Mutating an antibody Fv against an AMIN-like domain

The target is an AMIN-like domain-containing protein from Mycolicibacterium.

Target sequence (residues cited without a prefix): MAVARQGDHDSAVLTFTGTAVPGWTAQYVTTPLQNGTGQVLALPGQSVLEVLVLETPSPFSSPAGYTGPPVVFDQATPQINTVQFSAQGAGITQVFVTVNGNQPAFDVTALTNPTRIVIDVAD

Starting Fv (heavy H: and light L:, each numbered sequentially): VH: EVQLVESGGGLVQPDGSLRLSCAVSGYSIDGNNYWNWIRQTPGKGLEWVASVFVRPATFYNPSVKGRITISRDGSKNTFYLQMNSLRAEDTAVYYCAKRSDTPDGNYFDVWGQGTLVTVSS VL: DIQLTQSPSSLSASVGDRVTITCRASKSVSRYGDNLLNWYQQKPGRAPKLLIYANSNLQSGVPSRFSGSGSGTHFTLTISSLQPEDFATYYCQQYVGFTRTFGQGTKVEIK

The predicted pose of the binder on its target:
């Protein structure tokens, strides 16, 4: 997972192994719940964007699933506060993008080579 | 089969207002997707105008900022383009379009037939 | 914003000709090695139809004589053997970030 400023907006990037192009869903949630456990997460920022990446084989989509830091951030991203890995199971990867504004507009793009999900968040 | 049908085009005077409608069938506008207006001026190319996402997020081409509002009504499976303070350069065929829901692409995959808006002096 | 300029604006060609249309971007339309550029075909009185998405991926139902290539700021649409049904106007379109822009179009006419 990575976070960066893209000139006029912030982006989060989720990188996956394999060649399949995954489906995704995204929505702002008021009560972020961890998949599998049902635990309510205490997350920063004014708004929390839940991103589900679909059709990811779990636990076998990579050698050990997600092995990077569970929380990433960038001091140069005024809108995106953190990107938080939450859960991976049943072919679904759950990530939360926490944002400082009140439900700003977002756009999600899938890329290839390697497979990525890019989440752009408006200022 | 997903179908989009524009309506509400026609002749309007400068500084007037017009509301375009896009009726969607075969797909719910309450889903996780973006709904779009694209216009085409006679003899010119295509110009993206506005987009709306189901979680009330709207995007506008800077060229129309402040004069145009995109909106949706899930109960009618319809989205709208409200155009105010119309000018001669707003004369165009207006298309509504669905963004692709394929994960590896971001393109306008289903278009309506277009509705002509003419702003006459 | 990223401006797209197509070349040529129009061309005349015969059935069976190889046709190449270029699209030049004012800024890179590449992100992480993927090229965020689409090609559309439009016939008179009809809505645009997608031909190629993400630079080089052929849309379902589009003939294999159409191909896309390029990267960064320079892209081409190629029709390897022009058919009567290919006389139309072609547009490139970018989707980097939140805005969408189209090239001005290239009209392909019968010679």
């Amino acid at each position: 997972m990575a976070v960066a400023r893209q000139g006029d907006h912030d982006s989060a990037v989720l990188t996956f192994t394999g060649t399949a192009v995954p489906g995704w869903t995204a929505q702002y949630v008021t009560t972020p719940l961890q998949n599998g456990t049902g635990q309510v997460l205490a997350l920063p920022g004014q708004s929390v964007l839940e991103v589900l990446v679909l059709e990811t084989p779990s636990p076998f989509s990579s050698p050990a699933g997600y092995t990077g830091p569970p929380v990433v951030f960038d001091q140069a991203t005024p809108q995106i506060n953190t990107v938080q890995f939450s859960a991976q199971g049943a072919g679904i990867t759950q990530v939360f993008v926490t944002v400082n504004g009140n439900q700003p507009a977002f756009d999600v793009t899938a890329l290839t080579n390697p497979t990525r999900i890019v989440i752009d968040v408006a200022d | 089969e997903v179908q989009l049908v524009e309506s509400g085009g026609g002749l309007v005077q400068p500084d007037g207002s017009l509301r375009l409608s896009c009726a969607v069938s075969g797909y719910s506008i309450d889903g996780n997707n973006y709904w779009n207006w694209i216009r085409q001026t006679p003899g010119k190319g295509l110009e993206w105008v506005a987009s709306v996402f189901v979680r009330p997020a709207t995007f506008y081409n800077p060229s129309v900022k402040g004069r145009i509002t995109i909106s949706r009504d899930g109960s009618k499976n319809t989205f709208y383009l409200q155009m105010n303070s119309l000018r001669a350069e707003d004369t165009a065929v207006y298309y509504c379009a669905k963004r692709s829901d394929t994960p590896d692409g971001n393109y306008f995959d289903v278009w309506g037939q277009g509705t002509l808006v003419t702003v006459s002096s | 914003d990223i401006q797209l300029t197509q070349s040529p604006s129009s061309l005349s060609a015969s059935v069976g000709d190889r046709v190449t249309i270029t699209c030049r971007a004012s800024k890179s339309v590449s992100r992480y090695g993927d090229n965020l550029l689409n090609w559309y075909q439009q016939k008179p009185g009809r809505a645009p139809k997608l031909l190629i998405y993400a630079n080089s991926n052929l849309q379902s139902g589009v003939p294999s004589r159409f191909s896309g290539s390029g990267s960064g700021t320079h892209f081409t649409l190629t029709i390897s053997s022009l058919q009567p049904e290919d006389f139309a106007t072609y547009y490139c379109q970018q989707y980097v970030g939140f805005t969408r822009t189209f090239g001005q179009g290239t009209k392909v006419e019968i010679k």

All structures and binding effects here are predictions from computed interfaces, not measurements.

The first candidate combines H:R99N and L:F98I. H:R99 forms a salt bridge with D107 and a hydrogen bond to the V108 backbone, while L:F98 nestles among H9, F106, D107 and D120 to A122. Predicted binding under these mutations is severely impaired. No reliable pose emerges. Losing a charge pair and an aromatic ring together may be too costly, but their effects cannot be separated.

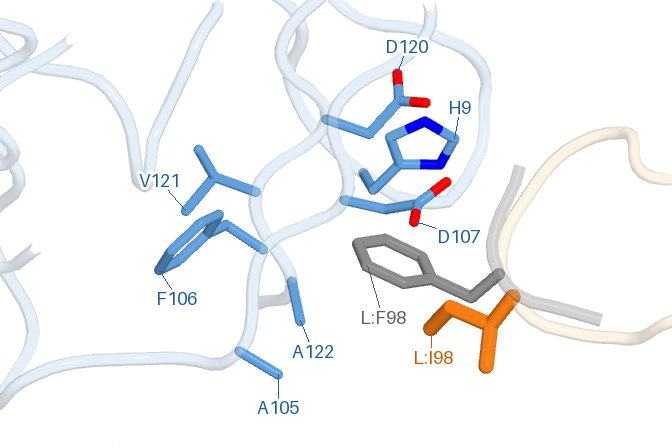
L:F98I laid onto the parent's pose near H9, F106 and D120, with the old side chain gray, the new orange and target residues blue. Here and below, any dashes link polar atoms that lie close in one sampled model; some don't hold up in repeat predictions, and the text doesn't count them.

H:P103W replaces a CDR-H3 proline lying against V21, P22 and G23. Modelled binding after this mutation remains comparable, and the parent is kept. Tryptophan only grazes V21, and H:D104 leaves that residue, but new contacts elsewhere with W24 and T109 may compensate.

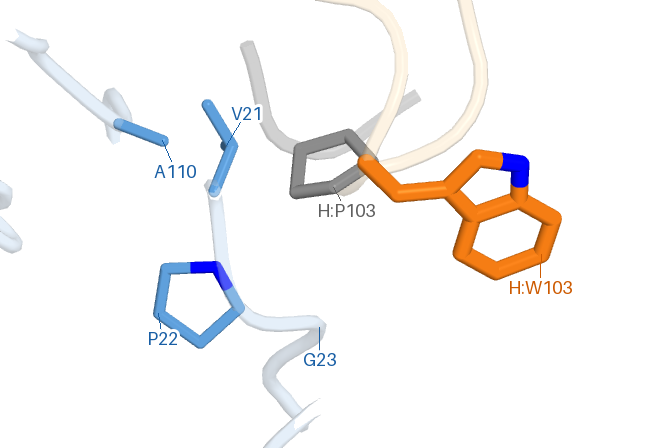
H:P103W beside V21, P22 and G23.

Next come L:G97R and L:R100L. The glycine skims H9, D107 and D120, and L:R100 pairs with D107. The model predicts greatly impaired binding and cannot place the Fv confidently. An arginine at L:97 apparently does not substitute for the one removed, although replacing glycine could itself disturb the loop.

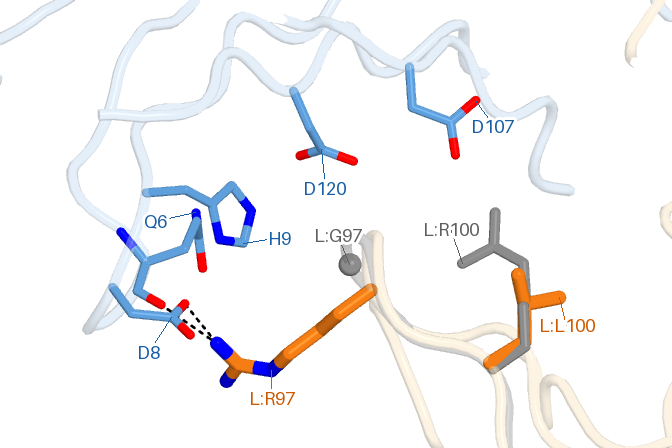
L:G97R and L:R100L near H9, D107 and D120.

H:R55G removes a CDR-H2 side chain that hydrogen bonds to Q27. The variant is expected to bind more strongly and becomes the parent. The backbone of H:G55 now bonds to that of Y28, suggesting that glycine's flexibility lets the loop meet this strand directly.

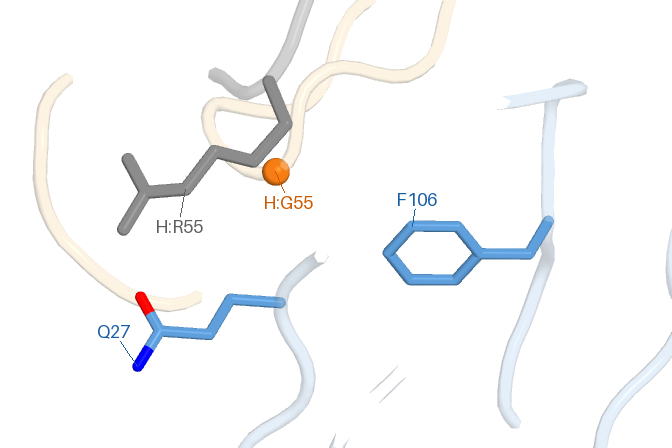
H:R55G with Q27 and F106.

L:R31Q changes an arginine that hydrogen bonds to S11 and forms a salt bridge with D120. Placed in the parent, it shifts predicted binding unfavorably. Glutamine merely brushes Q6, and the bond to Y28 disappears. L:Y32 takes over the S11 bond, but that probably cannot repay the lost charge pair.

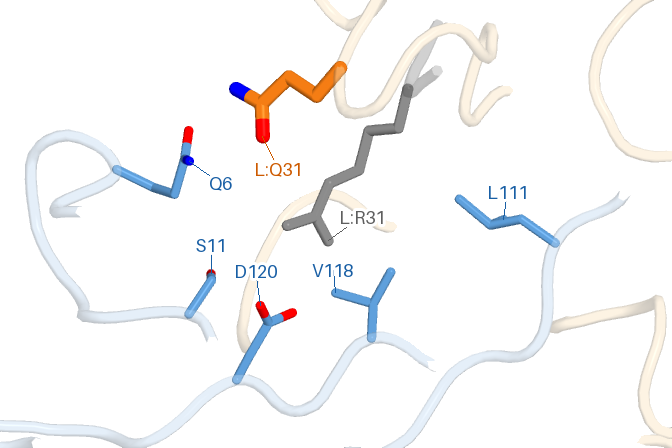
L:R31Q near Q6, S11 and D120.

H:D104H and L:D34N replace two acidic residues. H:D104 rests against V21, while L:D34 contacts L111, hydrogen bonds to the backbone and side chain of T112, and pairs with R116. The candidate is predicted to be affinity-enhancing, and both mutations are carried forward. L:N34 keeps the L111 and T112 contacts without the salt bridge, and H:H104 finds no stable partner. Shedding negative charge may suit a surface bearing D107 and D120, though neither mutation can be credited alone.

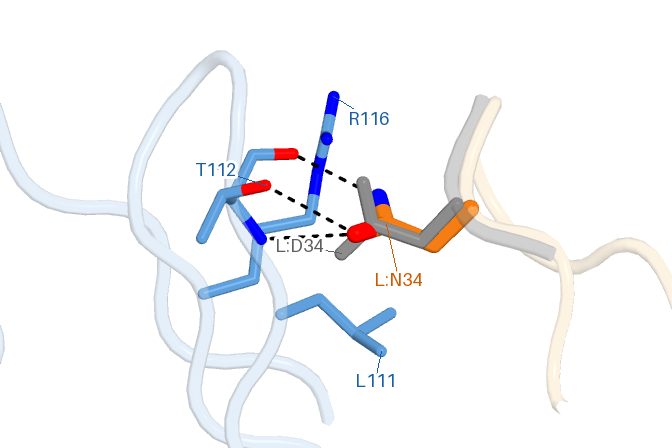
L:D34N beside L111, T112 and R116.

L:L36K alters a leucine at the fringe of L111. Computed binding under this mutation is greatly impaired. Lysine scarcely reaches T109, and the heavy chain loses its bonds to Y28 and V108. The leucine may support the surrounding loops in a way that a charged residue cannot.

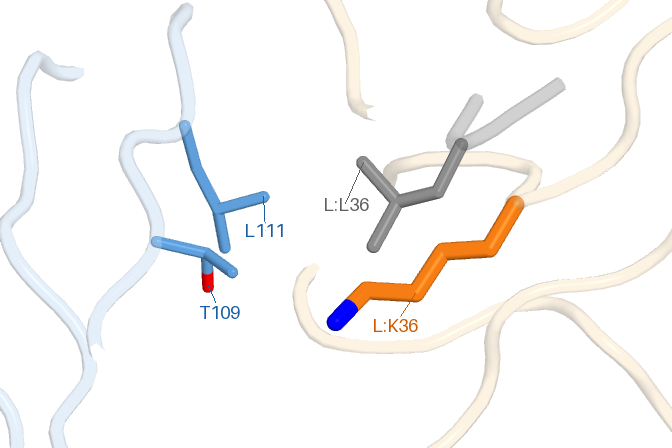
L:L36K with T109 and L111.

H:N32I and L:N34G remove two amides. H:N32 lies against W24 and T25 and bonds to the backbones of W24 and A26, while L:N34 holds L111 and T112. Predicted binding deteriorates sharply. There is no trustworthy pose to inspect, but neither replacement can make side-chain hydrogen bonds, a plausible cause.

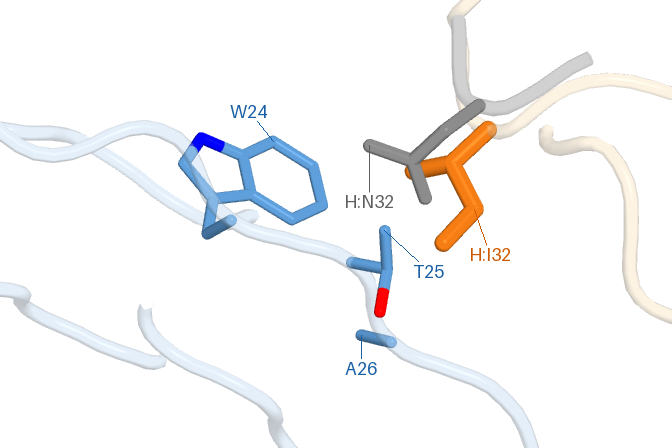
H:N32I laid onto the parent's pose beside W24, T25 and A26.

L:N34Q lengthens the amide facing L111 and T112 by one methylene. The model forecasts much weaker binding. Glutamine retains L111 and the T112 backbone but misses the threonine side chain, and L:Y32 trades its packing against R116 for a backbone hydrogen bond. This site seems to need a short polar group.

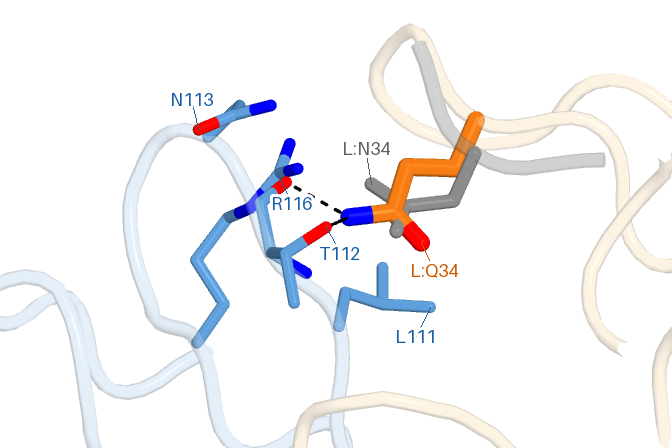
L:N34Q near L111, T112 and R116.

H:A57V enlarges an alanine touching A105 and F106, and accompanies H:N106I, at an asparagine in faint contact with D107 and T109. This variant is expected to bind less strongly. Valine keeps the same partners and isoleucine settles against T109, but the Y28 bond and the contact of H:F59 with A105 vanish. Added bulk at either site may displace CDR-H2.

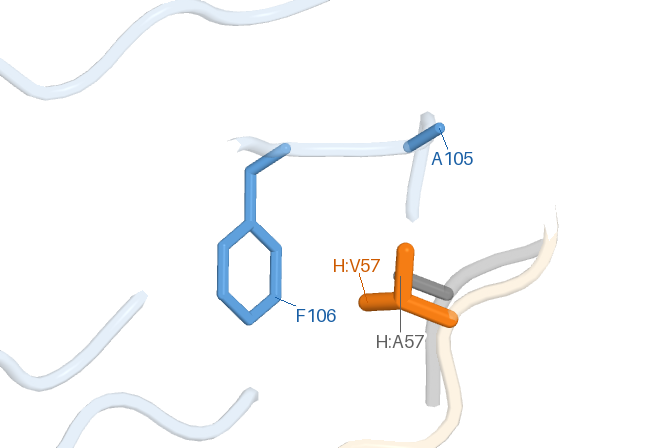
H:A57V beside A105 and F106.

H:N106T changes the same asparagine, together with L:R31K at the arginine serving S11 and D120. In the parent, the pair moves computed binding unfavorably. Threonine hardly meets T109, and lysine keeps the D120 salt bridge but not the S11 bond. Charge alone may be insufficient at L:31, although the threonine could equally be responsible.

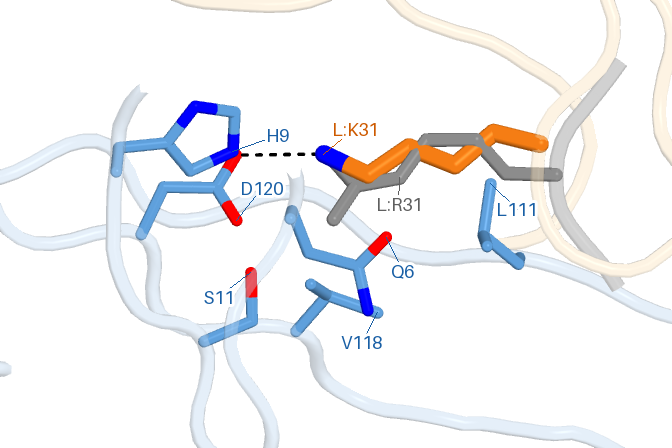
L:R31K with S11, V118 and D120.

H:N32V replaces the amide bonded to W24 and A26, while H:P56H replaces a proline lightly touching Y28, Q103 and F106. The model classes this candidate as affinity-lowering. Valine contacts F106 instead, histidine has no lasting partner, and the bonds to Y28 and V108 are lost. Either the missing amide or a less constrained CDR-H2 could account for this.

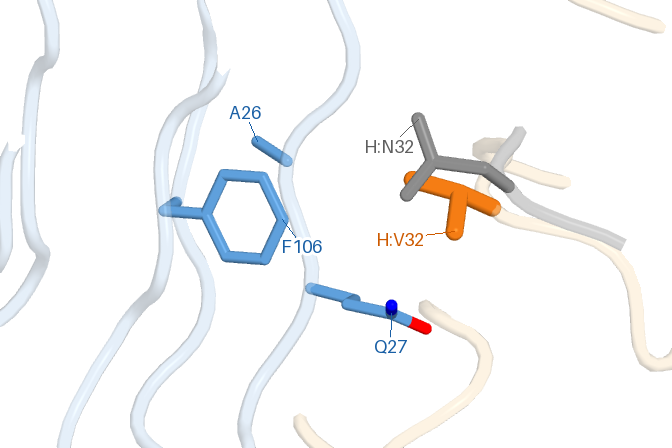
H:N32V near A26, Q27 and F106, with the parent laid onto the new pose.

H:N106D puts an acid where asparagine skirts D107 and T109. Predicted binding under this mutation is impaired. The new carboxylate sits close to D107, and since the shape hardly changes, repulsion is the likely reason.

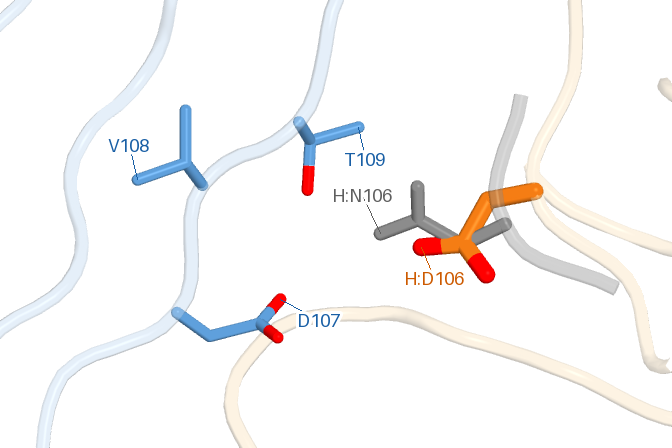
H:N106D beside D107, V108 and T109.

H:N106I is now made alone, at the same site by D107 and T109. Modelled binding after the change deteriorates. Isoleucine again lies against T109 and the Y28 bond again disappears, so that loss does not require H:A57V. A local hydrophobic contact seems to come at the expense of fit elsewhere.

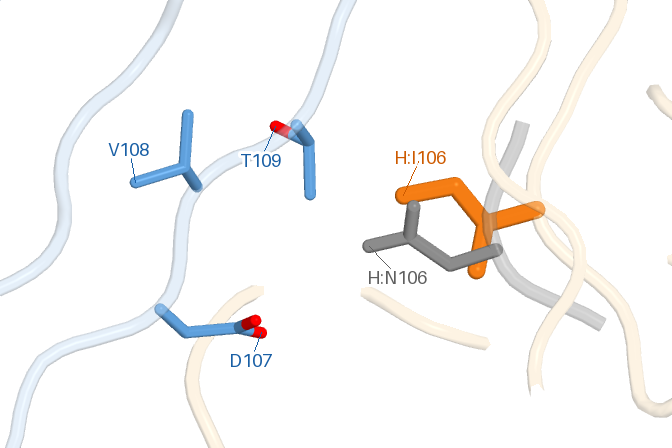
H:N106I beside D107, V108 and T109.

L:F98L removes the ring seated among H9, F106, D107 and D120 to A122. The model indicates essentially unaltered binding, and the parent stays. Leucine keeps all these partners except V121, suggesting that hydrophobic filling matters more than aromaticity.

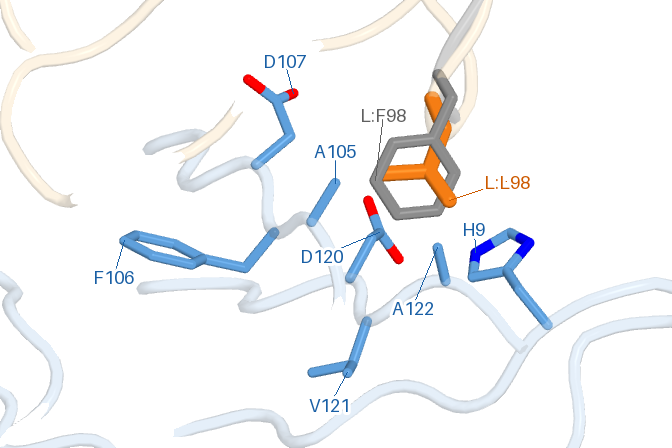
L:F98L among H9, F106, D120 and V121.

H:R99Y and L:N34I change the residues gripping D107 and V108, and L111 and T112, respectively. The variant is expected to bind far less strongly. Tyrosine only brushes D107, isoleucine keeps just L111, and the pose shifts, with H:N32 losing W24 and T25. The missing polar contacts probably help hold the Fv in register.

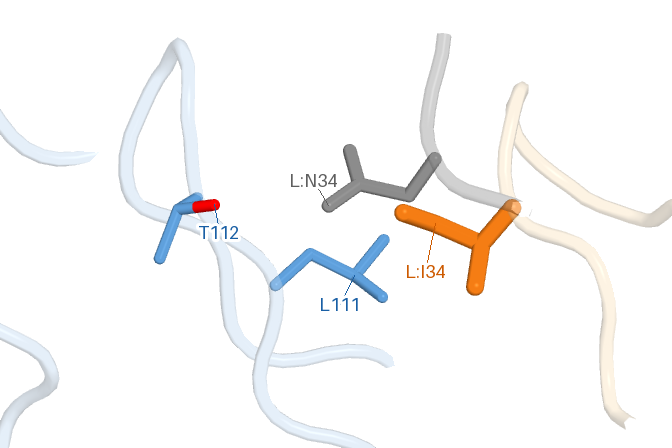
L:N34I with L111 and T112.

H:A57S adds a hydroxyl to the alanine against A105 and F106, while H:T102V changes a residue without a consistent target contact. Placed in the parent, the pair shifts predicted binding favorably, and both are retained. Serine stays against F106 and hydrogen bonds to its backbone, whereas valine still has no steady partner. The new bond is a plausible cause, but an indirect effect of valine cannot be excluded.

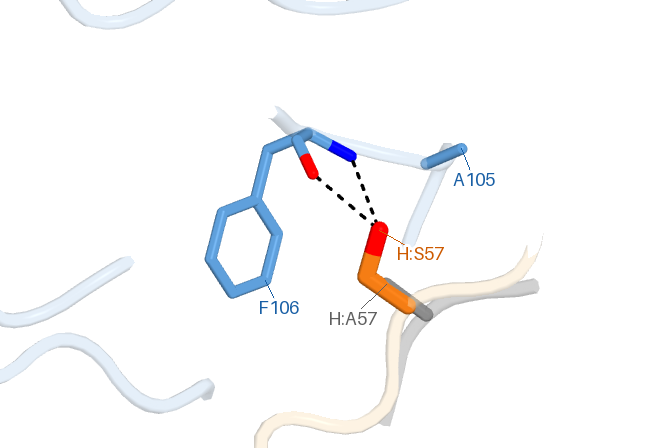
H:A57S beside A105 and F106.

The best design thus carries H:R55G, H:A57S, H:T102V, H:D104H and L:D34N. It is predicted to bind far better than the starting Fv, with a confidently modelled interface.

Final sequence: VH: EVQLVESGGGLVQPDGSLRLSCAVSGYSIDGNNYWNWIRQTPGKGLEWVASVFVGPSTFYNPSVKGRITISRDGSKNTFYLQMNSLRAEDTAVYYCAKRSDVPHGNYFDVWGQGTLVTVSS VL: DIQLTQSPSSLSASVGDRVTITCRASKSVSRYGNNLLNWYQQKPGRAPKLLIYANSNLQSGVPSRFSGSGSGTHFTLTISSLQPEDFATYYCQQYVGFTRTFGQGTKVEIK

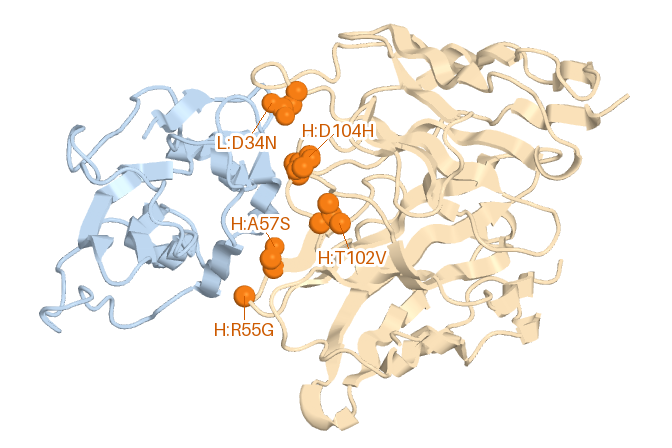
The final complex, with the target pale blue, the binder pale orange and side chains that differ from the start as orange spheres.

Against this target, the predictions favor positive charge facing the aspartates, with H:R99 and L:R100 at D107 and L:R31 at D120. They also favor hydrogen bonds to the target's backbone: from short polar side chains at H:N32 to W24, H:S57 to F106 and L:N34 to T112, from H:Y34 to F106, and from the main chain of H:G55 to Y28. Hydrophobic contact comes from H:F53 on W24 and F106, L:Y32 on V13 and L111, and phenylalanine or leucine at L:98.

The predictions argue against neutralizing L:R31, lengthening L:N34 or putting lysine at L:36. Asparagine, which bonds to T109 in the final model, is preferred at H:106 over aspartate or isoleucine. Hydrophobic replacements for the polar anchors also look best avoided, although that evidence comes from paired mutations.